# Mutating a minibinder against a Xanthomonas acyltransferase

A phenylalanine on one of the target's strands marked the site, among hydrophobic side chains bordered by arginines. The target was a toxin-activating lysine-acyltransferase from Xanthomonas, possibly a single domain of it, and the binder was a 94-residue miniprotein. All structures and outcomes here were computed, and none was tested by experiment.

Target sequence: MELPRLDALHRELGYAAFLNARISERATYPIGSLRAWVEPAILMRQARFVFDEAGQVIGYYTWAYLAHDIAERYIKKDILVLELAEWCEGNSLWIIDFVALSGAVMKVVRAFLSDMNGCADFNFLSRSRNGTVQRSMRVQGRRVTEVLNAY

Starting binder: MRRRRDEEEFEEIGEIAAAFAVDDLDEPGGEVEMPLNRAELRGMIRFLRRFGYISDEDAEEYLRLADEVSDDPDETVRVVLYLEDGRLRLRVEN

Co-folded model of the target and the binder:
Amino acid sequence: MELPRLDALHRELGYAAFLNARISERATYPIGSLRAWVEPAILMRQARFVFDEAGQVIGYYTWAYLAHDIAERYIKKDILVLELAEWCEGNSLWIIDFVALSGAVMKVVRAFLSDMNGCADFNFLSRSRNGTVQRSMRVQGRRVTEVLNAY
Amino acid sequence: MRRRRDEEEFEEIGEIAAAFAVDDLDEPGGEVEMPLNRAELRGMIRFLRRFGYISDEDAEEYLRLADEVSDDPDETVRVVLYLEDGRLRLRVEN
């Protein structure tokens, strides 16, 4: 096991823990959620941590390339976790997590869009305010659309 | 032509920012603040209306507030999303 790679993993998990602890809803999540949803993304090199000009971590996002059947299960909440291989199995780009401190949302969004660099075809889940209904969203050609609920 | 193209891009940024920002609102009393230029603010308001986070009436009021913001894309205002009685609200602070 390579020490520099292990050090990078521990550092980035630390950033994720730091950020999640500062967002009230996320601060109550089981610590195992970092192992289930952040660690695989870091290992696959599908996590991006964003820093302010002083070098303070202010947010991150993670992504996966899902096969169609996995994306359908993800939308339906049929998946507790993704297996490591499922993170890059298909052609459908999904933003799995998007985390930003208050006041930093636009910096993280701009970093994300800069990293996309003309690739404006991605999907994500968004929560309704009541917390019980999620929407599947897709961005294509600069417009956000709902990726339907029909099955 | 360049102004119209830039404005569409800023509106897209505002829509995407709104989509991620609504996931960060906590109960009770959570606030998410963002510096937005006018086009980004308009995009955010339209996203919130389109997906039912705010009423058409509130969206029209917020769009009127946005019309008073400078159209210089390098000038931003402090926009705050928050919950009031379980309903999403928006205010602009100078």

The binder's first helix initially lay across the target's hydrophobic patch, with its first strand against target Met106 and its second helix beside target Val144. Each trial mutated the parent sequence, meaning the best binder up to that point, and was compared with it.

## 1. Ile16 to Lys and Asp26 to Leu

When the binder carried Ile16 to Lys and Asp26 to Leu, its predicted affinity fell sharply. No reliable placement on the target emerged. In the first helix, Ile16 had rested against target Val139, and Asp26 had hydrogen-bonded to target Ser24. A charge in a hydrophobic spot may have been costly, though either mutation could have been responsible. Both were dropped.

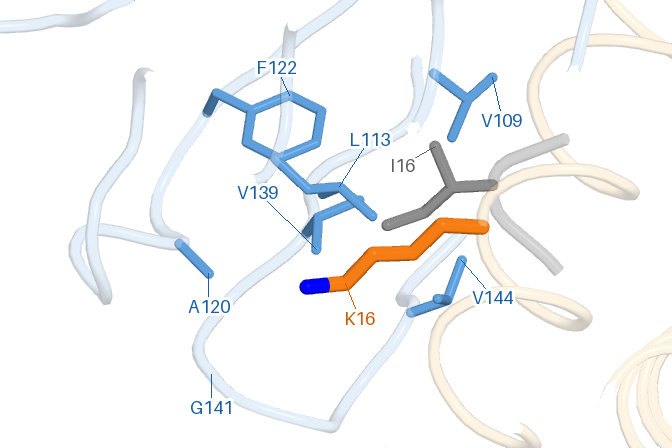
Ile16 to Lys near target Leu113 and Val139, with the old side chain gray, the new one orange and target residues blue. In every panel, a dashed line is a polar contact in that particular model; the text follows the consensus of the predictions, so the two can differ.

## 2. Phe47 to Trp and Leu83 to Phe

Under Phe47 to Trp and Leu83 to Phe, modelled affinity moved downward. Position 47, in the second helix, still met target Val144, and position 83, in the second strand, still met target Arg129. The bulkier side chains found no new partners, while binder Ile16 lost target Val139, perhaps through crowding. The parent sequence stayed.

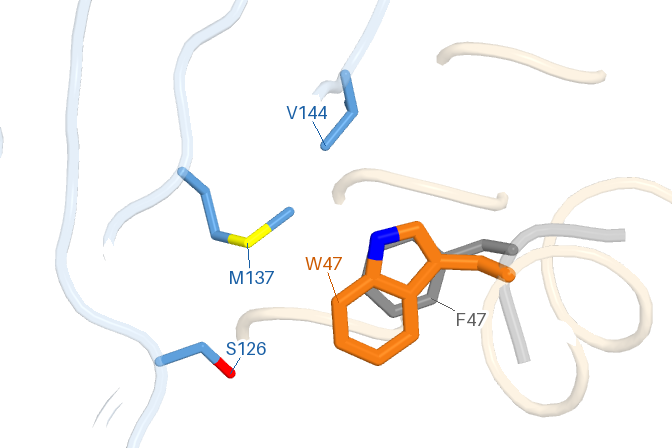
Phe47 to Trp, with target Met137 and Val144.

## 3. Asp26 to Glu

Introducing Asp26 to Glu left predicted affinity about unchanged. The longer acid escaped the like charge of target Glu25 and lay against target Arg129, but gave up the hydrogen bond to target Ser24. These effects may have cancelled, and the mutation was not adopted.

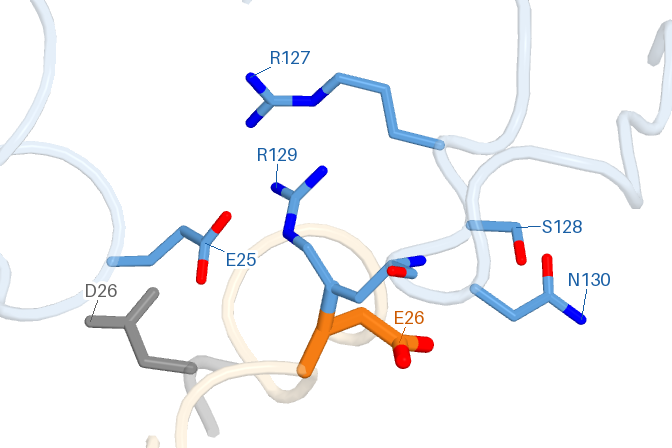
Asp26 to Glu near target Glu25 and Arg129, with the old binder superimposed on the new pose.

## 4. Glu15 to Phe and Glu33 to Ser

With Glu15 to Phe and Glu33 to Ser, the binder's computed affinity dropped steeply. Glu15, in the first helix, had only grazed target Arg143 and Val144, whereas Phe15 leaned on Val144. Ser33, in the first strand, retained the backbone hydrogen bond to target Gly103. Binder Ile16 lost target Val139, but the contacts hardly explained so large a drop. Neither mutation was kept.

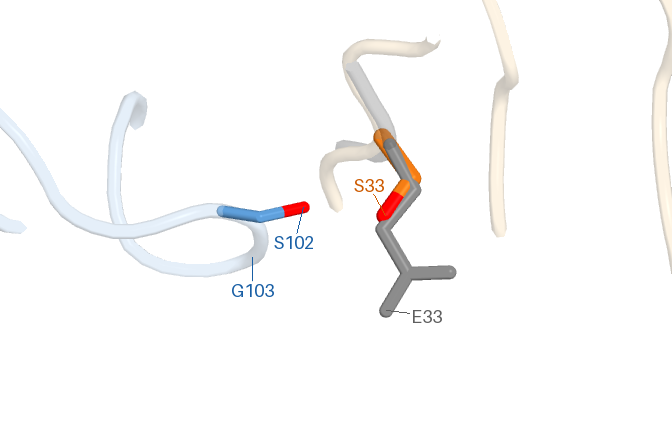
Glu33 to Ser, with target Ser102 and Gly103.

## 5. Glu33 to Gly

Under Glu33 to Gly, expected affinity declined. The backbone hydrogen bond to target Gly103 disappeared, and neighbouring binder Met34 lost target Val105. Glycine's flexibility may have loosened the strand, so Glu33 remained.

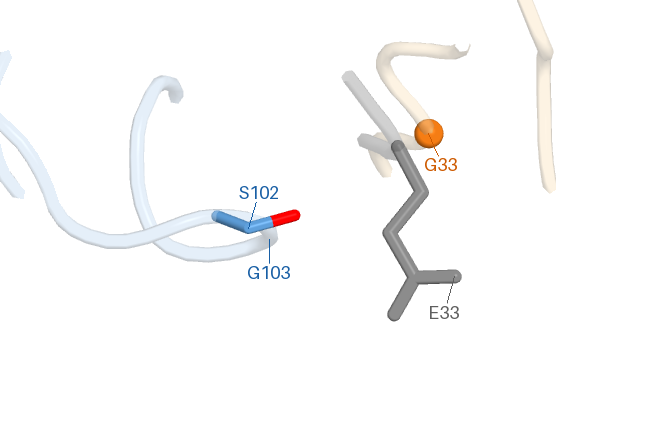
Glu33 to Gly, with target Ser102 and Gly103.

## 6. Pro28 to Asn and Tyr53 to Phe

Introducing Pro28 to Asn and Tyr53 to Phe increased predicted affinity. In the first helix, Pro28 had made no lasting contact, and Asn28 just brushed target Ile23 and Ala100. In a binder loop, Phe53 lay against target Arg135, to which the tyrosine had hydrogen-bonded.

The binder also shifted. Its Glu12 formed a salt bridge with target Arg142 and its Glu15 settled against target Arg143 and Val144, while backbone hydrogen bonds to target Gly103, Arg127 and Arg135 were lost. The new seating may have mattered more than either local contact. Both mutations entered the parent sequence.

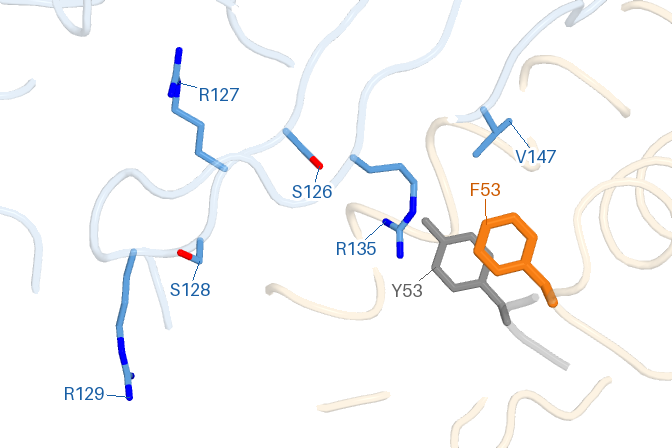
Tyr53 to Phe, with target Arg135 and Val147.

## 7. Glu9 to Asp and Ala19 to Leu

When the first helix carried Glu9 to Asp and Ala19 to Leu, modelled affinity held roughly steady. Either acid at position 9 scarcely reached target Arg142, and Leu19 met target Phe124 and Met137 just as alanine had. The added bulk seemed tolerated without benefit, and the pair was set aside.

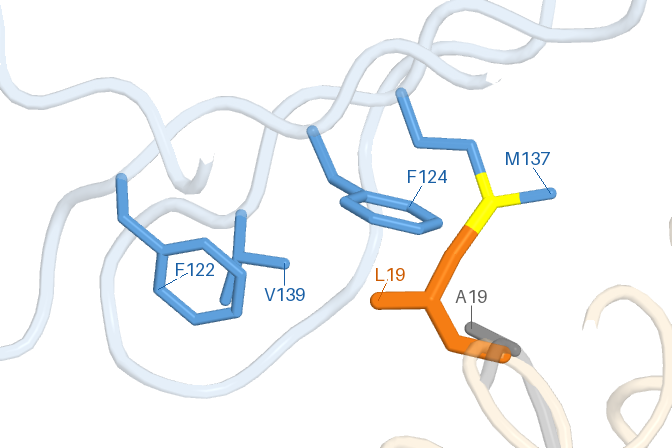
Ala19 to Leu, with target Phe124 and Met137.

## 8. Phe51 to Met

Under Phe51 to Met, predicted affinity went down. The ring, in the second helix, had covered the target strand from Val144 to Val147. Methionine kept only Val147 of that stretch, although its backbone hydrogen-bonded to target Arg135. A broad aromatic face probably suited this surface better than a flexible chain, and Phe51 was retained.

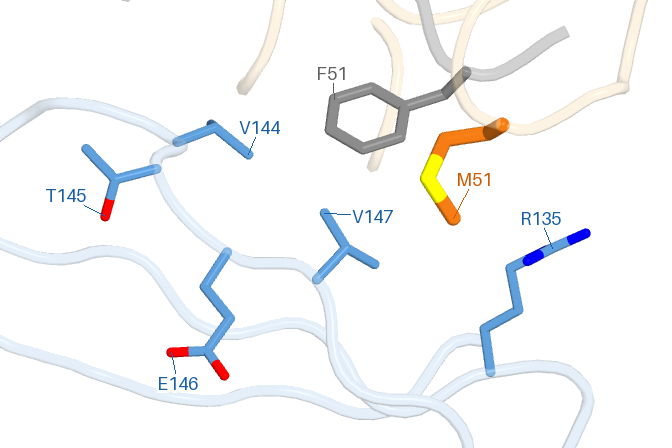
Phe51 to Met, with target Arg135 and Val144 through Val147.

## 9. Asp23 to Ser

Introducing Asp23 to Ser raised computed affinity. The aspartate, in the first helix, had hydrogen-bonded to target Ser126 and formed a salt bridge with target Arg135, whereas serine simply sat against Ser126. Binder Asp26 took over the hydrogen bond, and binder Ile16 and Val22 gained target Arg142 and Met137, respectively. The smaller, neutral residue may have let the helix settle closer. Ser23 was carried forward.

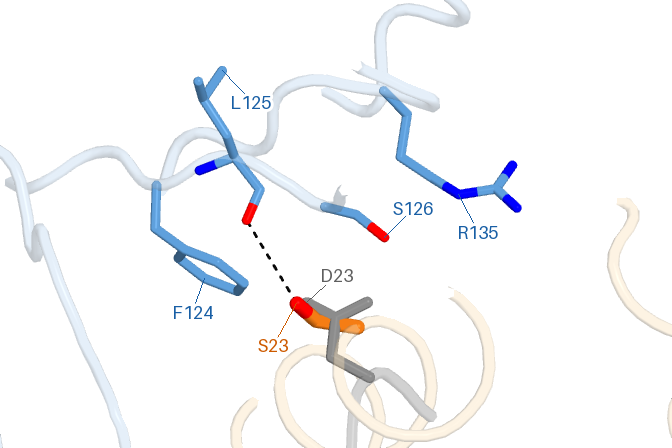
Asp23 to Ser, with target Ser126 and Arg135.

## 10. Ala17 to Leu

With Ala17 to Leu, the binder's expected affinity plunged, and no dependable complex was modelled. The first-helix alanine had nestled against target Met106 and Val109, where there was probably too little room for leucine. The mutation was discarded.

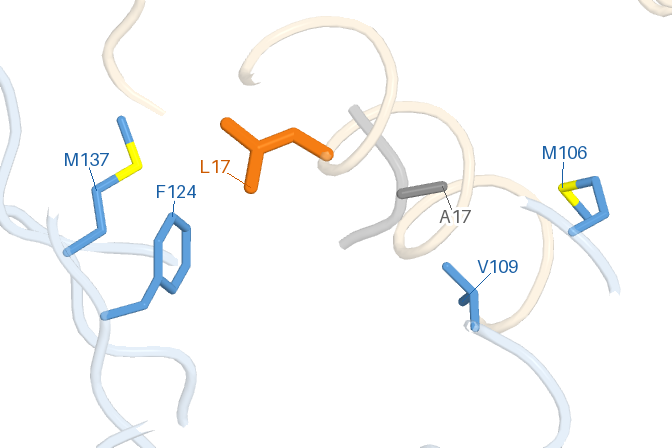
Ala17 to Leu, with target Met106 and Val109.

## 11. Ile16 to Gly and Leu36 to Met

Under Ile16 to Gly and Leu36 to Met, predicted affinity moved far downward. Ile16 had touched target Leu113, Val139 and Arg142, but glycine only skimmed target Val109 and Val144. Met36, in the first strand, preserved leucine's contact with target Met106. Lost hydrophobic contact and a less stable helix at position 16 seemed likelier causes, although neither mutation was tested alone. The parent sequence stood.

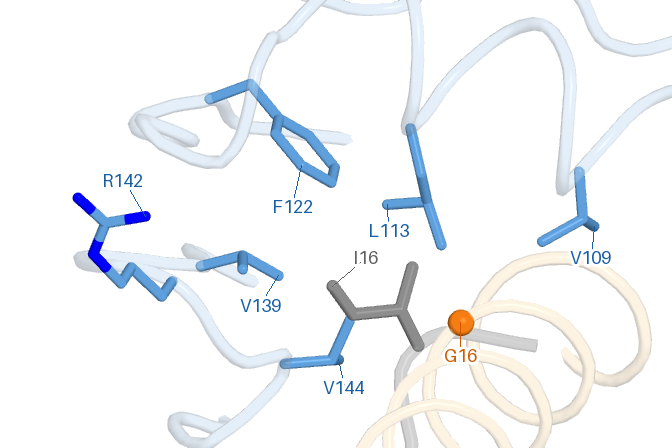
Ile16 to Gly, with target Leu113, Val139 and Arg142.

## 12. Asp26 to Glu and Phe47 to Met

Introducing Asp26 to Glu and Phe47 to Met improved modelled affinity. Glu26 kept the aspartate's hydrogen bond to target Ser126 and salt bridge with target Arg135. Met47 held target Val144 but released Val147, and binder Phe51 gained target Thr145. A slimmer residue at 47 may have let that ring seat better. Glu26 had been neutral in trial 3, but in a different pose, so the credit could not be divided. Both joined the parent sequence.

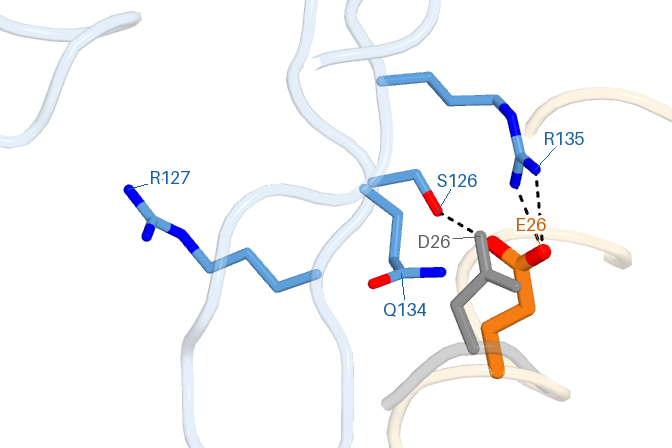
Asp26 to Glu, with target Ser126 and Arg135.

## 13. Phe20 to Gln and Pro35 to Glu

When the binder carried Phe20 to Gln and Pro35 to Glu, predicted affinity fell a long way. Phe20, in the first helix, had filled a pocket of target Ile95, Phe98, Val109, Phe112, Phe122 and Phe124. Glutamine reached only Phe98. In the first strand, Glu35 largely lost proline's contact with target Met106. A polar amide in that oily pocket was the likelier cause, though it was not isolated. Neither mutation was retained.

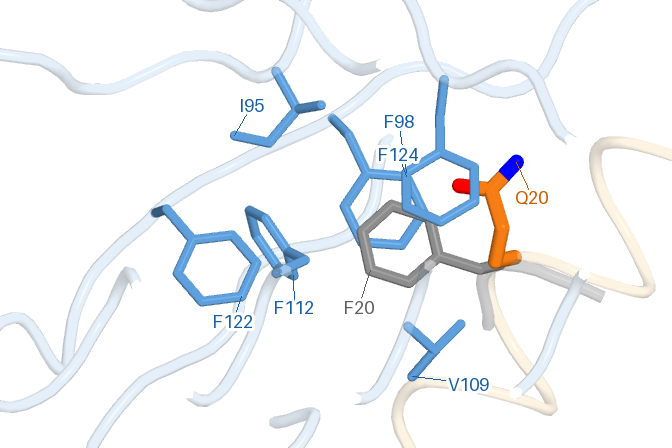
Phe20 to Gln, with target Ile95, Phe98, Phe112, Phe122 and Phe124.

## 14. Pro35 to Ala

Under Pro35 to Ala, computed affinity hardly moved. Alanine made only glancing contact with target Met106 and Arg110, while binder Ala17 gained target Val109. Proline's contact with Met106 thus appeared dispensable, adding to the suspicion of Gln20 in the previous trial. Pro35 stayed.

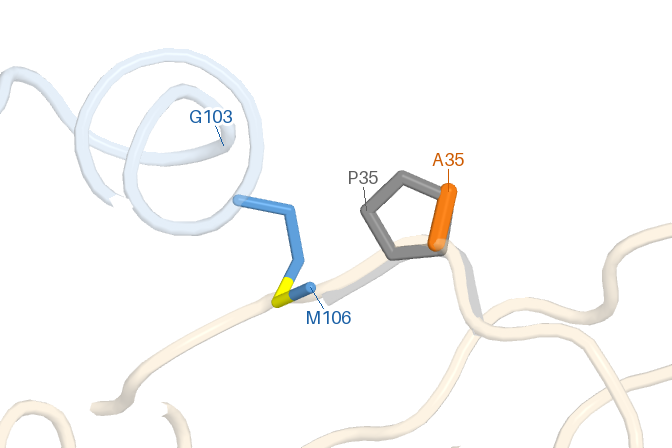
Pro35 to Ala, with target Gly103 and Met106.

## 15. Glu15 to Leu and Phe51 to Leu

Introducing Glu15 to Leu and Phe51 to Leu greatly decreased predicted affinity, leaving no credible binding arrangement. Glu15 had formed a salt bridge with target Arg143 and a hydrogen bond to the backbone of target Val144, which leucine's side chain could not supply. Position 51 lost the ring that had covered target Val144 through Val147. Either loss could have contributed, and both mutations were rejected.

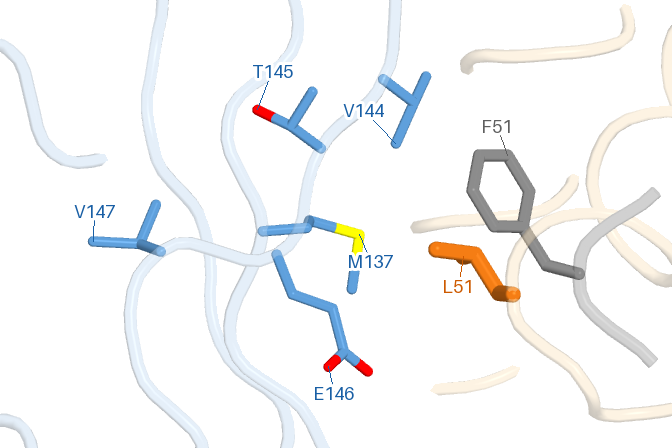
Phe51 to Leu, with target Val144 through Val147.

## 16. Leu36 to Ile

With Leu36 to Ile, the binder's expected affinity stayed about level. Isoleucine met target Met106 as leucine had, suggesting that this contact was indifferent to the change in branching. Leu36 was kept.

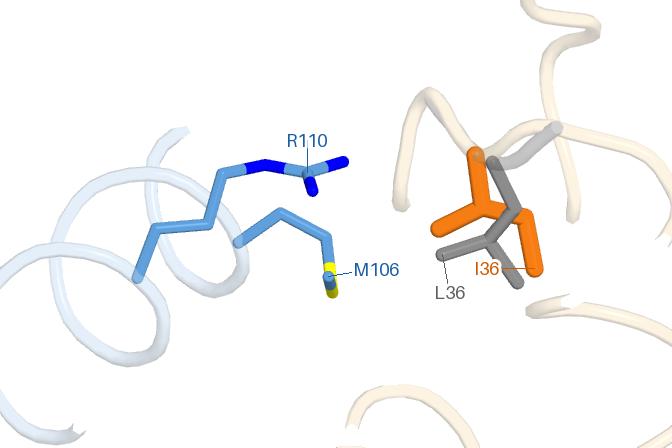
Leu36 to Ile, with target Met106 and Arg110.

## What the predictions favored

The best design came from trial 12 and carried Asp23 to Ser, Asp26 to Glu, Pro28 to Asn, Phe47 to Met and Tyr53 to Phe. Its predicted affinity was far above that of the starting binder, and its interface was modelled with confidence.

Final binder: MRRRRDEEEFEEIGEIAAAFAVSDLEENGGEVEMPLNRAELRGMIRMLRRFGFISDEDAEEYLRLADEVSDDPDETVRVVLYLEDGRLRLRVEN

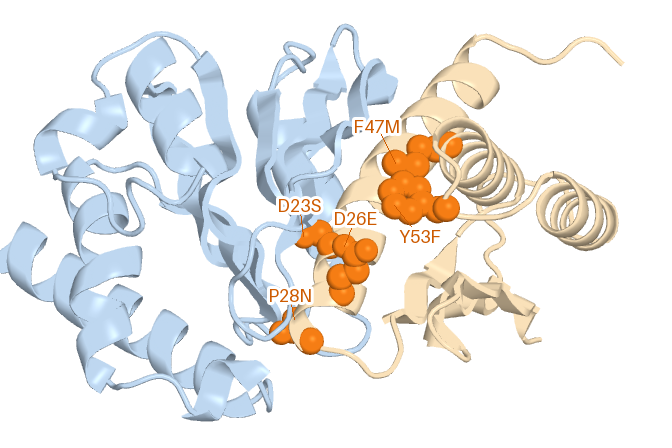
The final complex, with the target pale blue, the binder pale orange and side chains that differ from the start shown as orange spheres.

The predictions favored a hydrophobic face on the binder's first helix: Phe20 in the target's aromatic pocket, Ile16 against target Leu113 and Val139, and a small Ala17 beside target Met106. In the second helix, they favored an aromatic ring at 51 along target Val144 to Val147. Met47, Phe53 and Asn28 accompanied gains, but only in paired mutations.

Around this core, the favored binder set acids against target arginines: Glu12 with Arg142, Glu15 with Arg143, Glu26 with Arg135, Glu27 with Arg26 and Glu40 with Arg110. Position 23, however, did better as a small, neutral serine. Positions 19, 35 and 36 tolerated modest nonpolar swaps.

The clearest things to avoid were bulk at 17, glycine at 33 and loss of the ring at 51. On the weaker evidence of paired mutations, the predictions also disfavored a polar residue at 20, lysine or glycine at 16, a hydrophobic residue at 15 and tryptophan at 47.